The surface that the binder covered on this FKBP-type peptidyl-prolyl cis-trans isomerase from Methanosarcina was assembled from strands, helical segments and loops, and it mixed nonpolar side chains with polar and charged ones. The binder was a nanobody of 114 residues, numbered here sequentially along the chain rather than by an antibody scheme.

Target sequence, possibly one domain of the protein: MECGKEKKKILKIAPEEAYGEYKDYLVQKIPLLRLELSEPPEAGERIITPGGKEVKVLDSTETCAILDFNHELAGKTLILEIKLVSIVSKPEI

Starting nanobody: QVQLVESGGGLVQAGGSLRLSCAASGSISDIFMEGWYRQAPGKQRELVAAIFDSGNIDYADSVKGRFTLSRDNAKNTVYLQMNSLKPEDTAVYYCNVLASESYWGQGTQVTVSS

Here is the predicted structure of the unmutated complex.
Amino acid sequence: MECGKEKKKILKIAPEEAYGEYKDYLVQKIPLLRLELSEPPEAGERIITPGGKEVKVLDSTETCAILDFNHELAGKTLILEIKLVSIVSKPEI
Amino acid sequence: QVQLVESGGGLVQAGGSLRLSCAASGSISDIFMEGWYRQAPGKQRELVAAIFDSGNIDYADSVKGRFTLSRDNAKNTVYLQMNSLKPEDTAVYYCNVLASESYWGQGTQVTVSS
């Protein structure tokens, strides 16, 4: 068998085919009292809401947090490397 | 796919009243918060009123005593009763349901003339 028998495929998956576009309206200002936190969270911190959702803190004030409810990969093009490891033949049809 | 459908906006004189409705087209599990935001031209979207999974209801200071948020669980509908309306209440009002995702309605225009 010749050089190059091992094949790699690079797939680019646009945001609309993956985790969706980044949406500005999923950035929401929430009262800290309703997050059941003892102190304002720091920007960049991830917190768990009382409903169990993990969200990123973009900023906070003394009374509110600005939370990013977007998926971490929203607006990102995914680049997948797919490598053929082996071929398993079986009857088709 | 769940959609939120808002109704009840319009033009009203200062001192008047409007009742906004927001109906969900299906079930949404594990709701943390549901209520209303508003956005005036050139301003950021701000919370107006919300009911949380604890049963607590929060209002923006500017609307306390004038607006009342309520929910009809049988109809999957959230209402915002807006009394004693002021020109400063003029905005697009958006229904929001915050759960594992954040759901938004299309917005309904409220215009309060002096």

All structures and binding effects described here were computed, and none was measured. Each mutant was made from the best design so far, the incumbent, and compared with it. The starting nanobody, which was the first incumbent, could not be placed on the target with confidence.

The first mutant combined F32I in CDR1 with F52W in CDR2, and predicted binding was essentially unchanged. Trading one aromatic ring for a branched chain while enlarging another left the placement uncertain, and the starting design remained the incumbent.

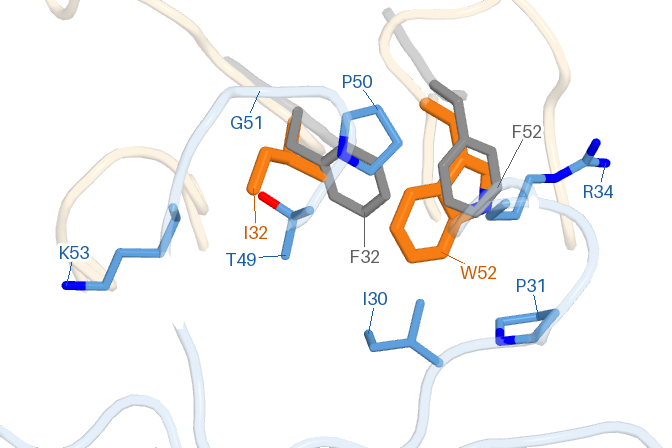
F32I and F52W with target Ile30, Pro31, Arg34, Thr49 to Gly51 and Lys53; in the close-ups, old side chains are gray, new ones orange and target residues blue. In every panel, a dashed line is a polar contact in that particular model; the text goes by what most predictions agree on, which may be fewer bonds.

F32S with F52E was predicted to diminish binding. Both rings gave way to polar groups, which offer less nonpolar surface to bury, but with no dependable model of either complex that explanation remained a guess.

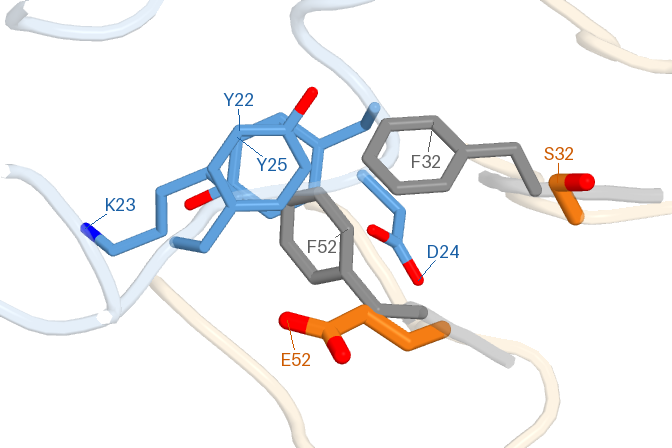
F32S and F52E with target Tyr22 to Tyr25, the old binder laid onto the new pose.

The pairing of F32T with D58T in CDR2 was disfavored by the calculation. It removed a ring and a negative charge together, and no trustworthy contacts were available to show which loss mattered.

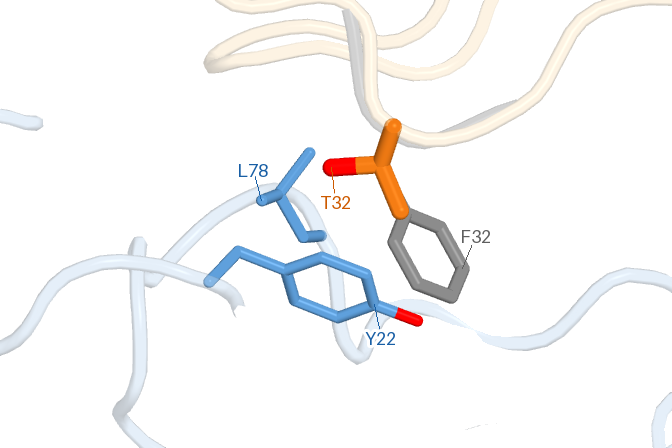
F32T with target Tyr22 and Leu78, the old binder laid onto the new pose.

With F52I alone, predicted binding was reduced. Isoleucine is hydrophobic but smaller than phenylalanine and not flat, so size or shape may have counted here, although the binder's position was still unresolved.

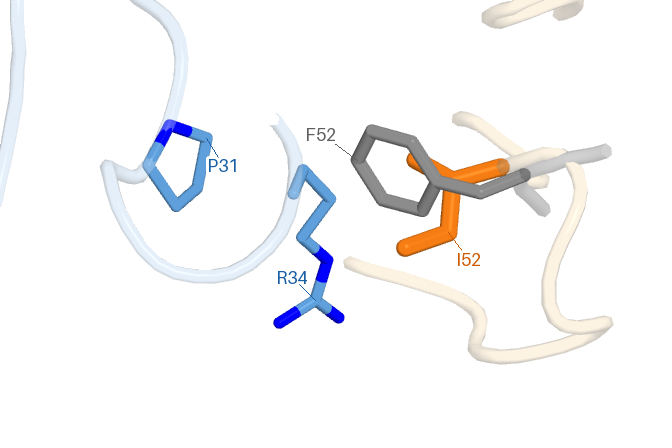
F52I with target Pro31 and Arg34.

F52L, together with S100L in CDR3, was predicted to destabilize the complex. The result echoed the previous aliphatic replacement of the binder's Phe52, but the second substitution and the lack of a reliable model prevented a firm assignment.

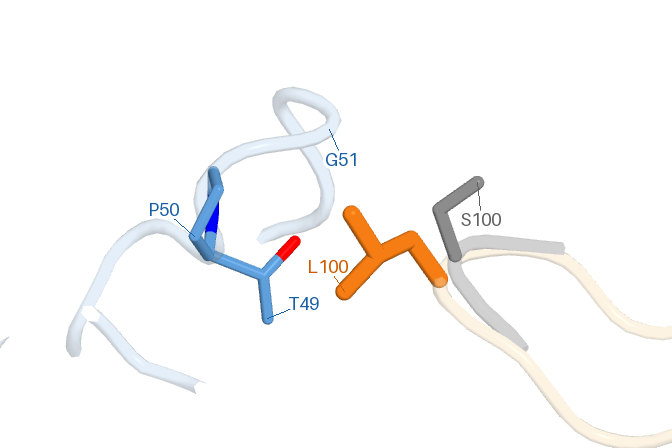
S100L with target Thr49, Pro50 and Gly51, the old binder laid onto the new pose.

For D53T in CDR2 with S102G in CDR3, predicted binding stayed about the same. Removing a carboxylate and a hydroxymethyl group did not settle the binder's orientation, and the starting design was kept.

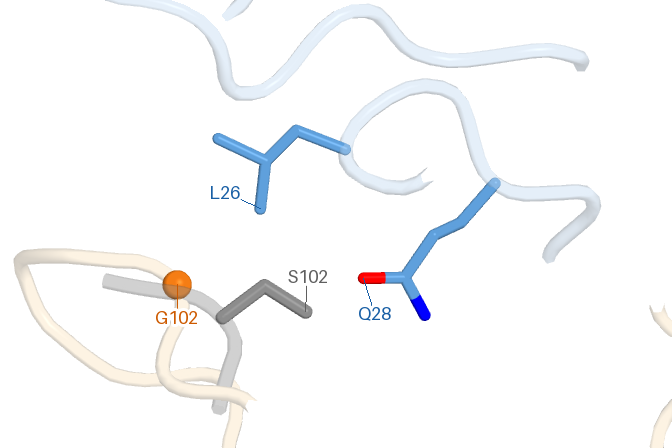
S102G with target Leu26 and Gln28.

The single CDR3 substitution A99L was predicted to boost binding greatly, and this mutant became the incumbent. The complex could now be modelled with confidence, yet Leu99 only grazed the target's Gly51, too little to explain the gain. The larger side chain may instead have influenced the shape of CDR3.

In this model, the binder's Phe32 lay against the target's Arg34, Leu35 and Pro50. Binder residues Phe52, Asn56 and Asp58 also gathered around Arg34, while CDR3 reached the target's Phe69 and Lys53.

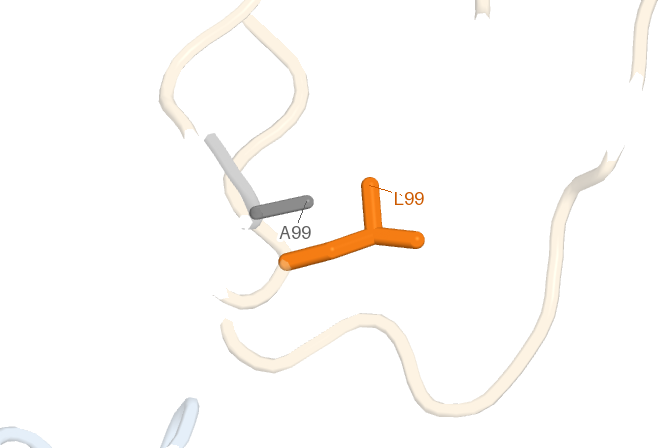
A99L, with no target residue close enough to be drawn.

F32L with D58E was strongly disfavored by the calculation. The ring of Phe32 had covered target Arg34, Leu35 and Pro50, and Asp58 had formed a salt bridge with Arg34. Both replacements were conservative, yet the mutant had no well-defined placement. Leucine may have covered the patch poorly, or the longer glutamate may have misplaced the charge.

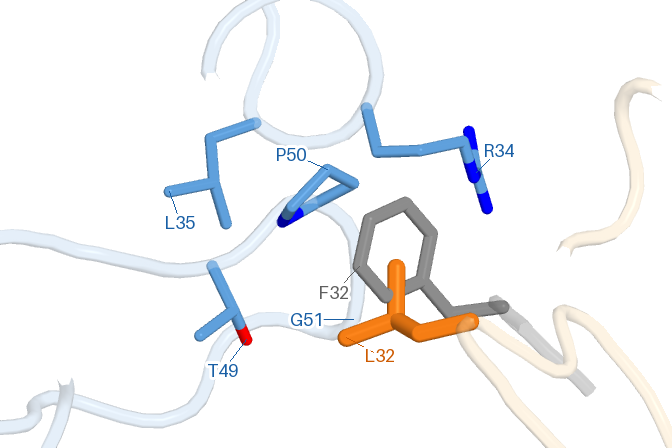
F32L with target Arg34, Leu35 and Thr49 to Gly51.

Predicted binding was sharply reduced by N56Y in CDR2 with L98Y in CDR3. Asn56 had rested on the target's Arg34, and Leu98 on its Phe69. A bulky tyrosine could have crowded either site, but the mutant's model was too uncertain to tell which.

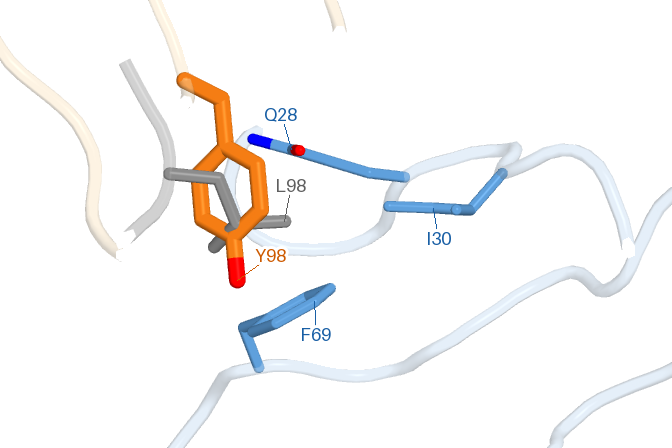
L98Y with target Gln28, Ile30 and Phe69.

L98G on its own was predicted to destabilize the complex severely. Glycine removed the side chain that had met the target's Phe69, and confidence in the binding mode vanished. Nonpolar contact at this spot therefore seemed important, although glycine may also have made the loop more flexible.

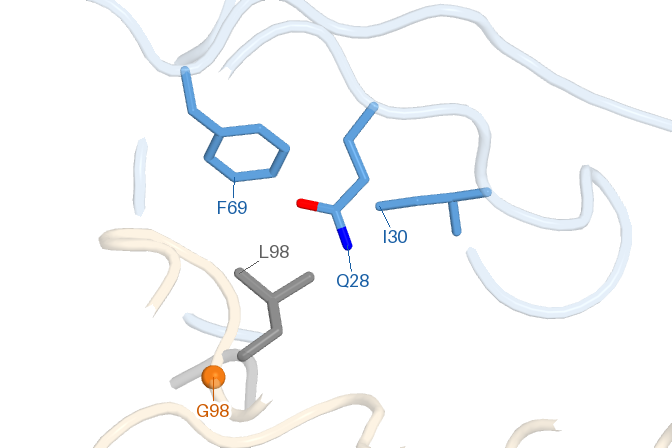
L98G with target Gln28, Ile30 and Phe69, the mutant laid onto the earlier design's pose.

A mutant carrying L98F and E101W, both in CDR3, was predicted to diminish binding greatly. It put a rigid ring where Leu98 had met target Phe69, and it removed the carboxylate through which Glu101 had formed a salt bridge with target Lys53. Either substitution could have accounted for the loss of a convincing model.

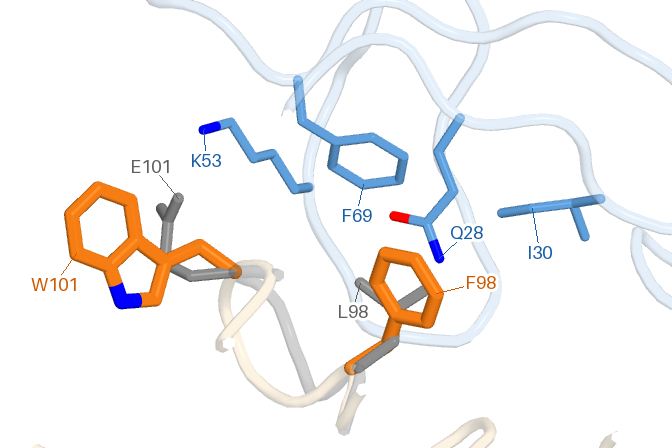
E101W and L98F with target Gln28, Ile30, Lys53 and Phe69, the mutant laid onto the earlier design's pose.

F52W with L98I was predicted to stabilize the complex, and both substitutions passed into the new incumbent. Phe52 had touched the target's Pro31 and Arg34; the broader indole of Trp52 kept these partners and reached Ile30 as well. Ile98 preserved the aliphatic contact with target Phe69, and the binder's Phe32 also gained contact with Ile30.

There were apparent costs. In the binder's framework, Tyr37 lost its packing against target Gln28 and its hydrogen bond to the Lys29 backbone, and Leu47 parted from target Pro31. The binder's Asp53 also came near the like-charged Glu36 of the target. Better coverage of Ile30 plausibly outweighed these costs, though neither substitution could be credited alone.

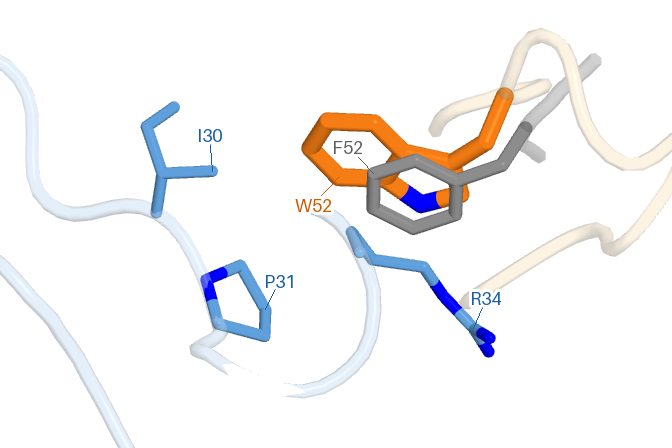
F52W with target Ile30, Pro31 and Arg34.

The calculation heavily disfavored F32H with D58Y. Histidine offered a smaller, more polar ring to the patch formed by target Ile30, Arg34, Leu35 and Pro50, and tyrosine could not replace the salt bridge from Asp58 to Arg34. Both were plausible reasons why the mutant could not be positioned reliably.

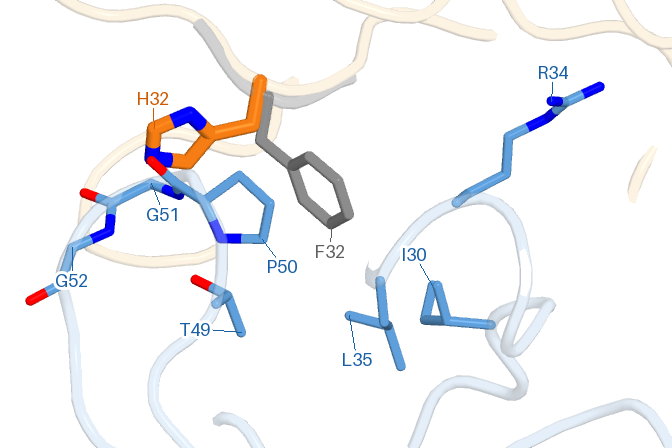
F32H with target Ile30, Arg34, Leu35 and Thr49 to Gly52, the mutant laid onto the earlier design's pose.

D58H with S100D also left predicted binding much reduced, with no credible arrangement of the two proteins. Ser100 had lain against the target's Lys53, so an aspartate there might have supplied a charge pair. Any such benefit was apparently insufficient in a mutant that had given up the acidic partner of target Arg34.

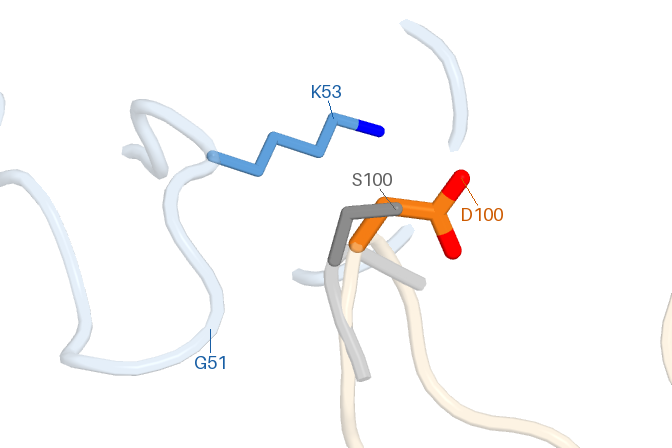
S100D with target Gly51 and Lys53, the mutant laid onto the earlier design's pose.

With F32W and S100M, predicted binding was improved, and this mutant took over as the incumbent. Trp32 gave up the contact Phe32 had made with target Ile30, but kept Arg34, Leu35 and Pro50 and extended to Thr49 and Gly51. Met100 retained the serine's contact with target Lys53 and added Gly52. The binder's Tyr37 regained its hydrogen bond to the Lys29 backbone, and Leu47 returned to Pro31.

Glycines leave the backbone exposed, so a broad ring and a long, flexible side chain could lie close against this stretch of the target. That fit probably helped, although the two contributions were not separated.

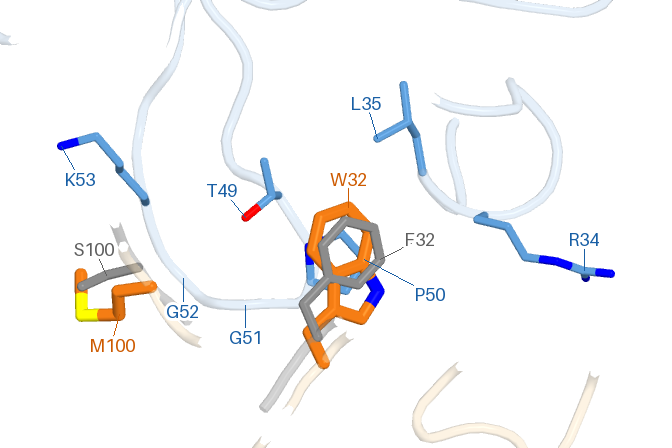
F32W and S100M with target Arg34, Leu35 and Thr49 to Lys53.

The substitution I98E was predicted to destabilize the complex greatly. It set a carboxylate where isoleucine had packed against the target's Phe69, and the binding mode became uncertain. Burying a charge beside a nonpolar ring is costly, and this result, like that of L98G, pointed to a need for a hydrophobic side chain.

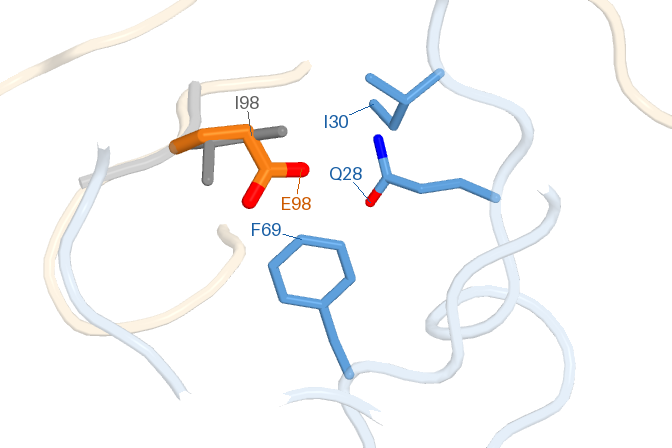
I98E with target Gln28, Ile30 and Phe69, the mutant laid onto the earlier design's pose.

W32F with M100D was predicted to diminish binding, so the incumbent stood. Phe32 recovered target Ile30 but lost Thr49 and Gly51, while Asp100 lost Gly52 and only brushed Lys53, forming no salt bridge. The framework contacts from Tyr37 to the Lys29 backbone and from Leu47 to Pro31 disappeared again. Thinner coverage of the glycine-rich stretch was a likely cause. Because Asp100 was compatible with a confident model here, D58H may have been the more damaging half of its earlier pairing with S100D.

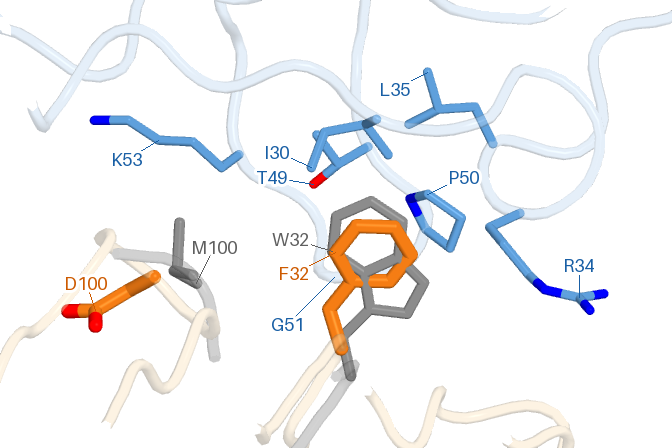
W32F and M100D with target Ile30, Arg34, Leu35, Thr49 to Gly51 and Lys53.

The best design overall carried F32W, F52W, L98I, A99L and S100M. It had a confidently modelled interface and was predicted to bind far better than the starting nanobody.

Its sequence was: QVQLVESGGGLVQAGGSLRLSCAASGSISDIWMEGWYRQAPGKQRELVAAIWDSGNIDYADSVKGRFTLSRDNAKNTVYLQMNSLKPEDTAVYYCNVILMESYWGQGTQVTVSS

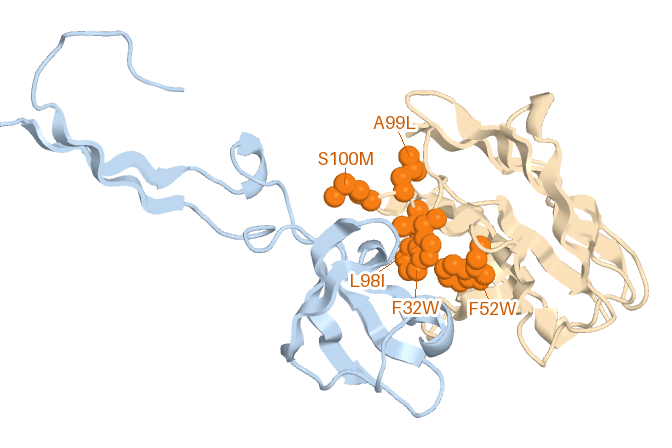
The whole final complex, with the target pale blue, the binder pale orange and the side chains that differ from the start as orange spheres.

Taken together, the predictions favored broad aromatic side chains at binder positions 32 and 52, with one tryptophan spanning target Arg34, Leu35 and Thr49 to Gly51, and another covering Ile30, Pro31 and Arg34. In CDR3 they favored leucine or isoleucine at 98 against target Phe69, leucine at 99 despite its minimal contact, and methionine at 100 along Gly52 and Lys53. The two tryptophans and the methionine were supported only as members of paired substitutions.

The favored interface also matched the target's positive charges, pairing binder Asp58 with Arg34 and Glu101 with Lys53. Target Gln28 formed hydrogen bonds with binder Tyr37, Asn96 and Ser102, and the framework's Trp104 met Gln28 and Tyr25, although these contacts were not tested individually.

The clearest things to avoid, by the calculation, were glycine or glutamate at binder position 98. Mutants with an aromatic ring there, a smaller side chain at 32, aspartate at 100 or a replacement for either salt-bridging acid were also generally disfavored, but always carried a second substitution. The predictions thus favored close nonpolar coverage of this surface, with acidic side chains placed where they could reach Arg34 and Lys53.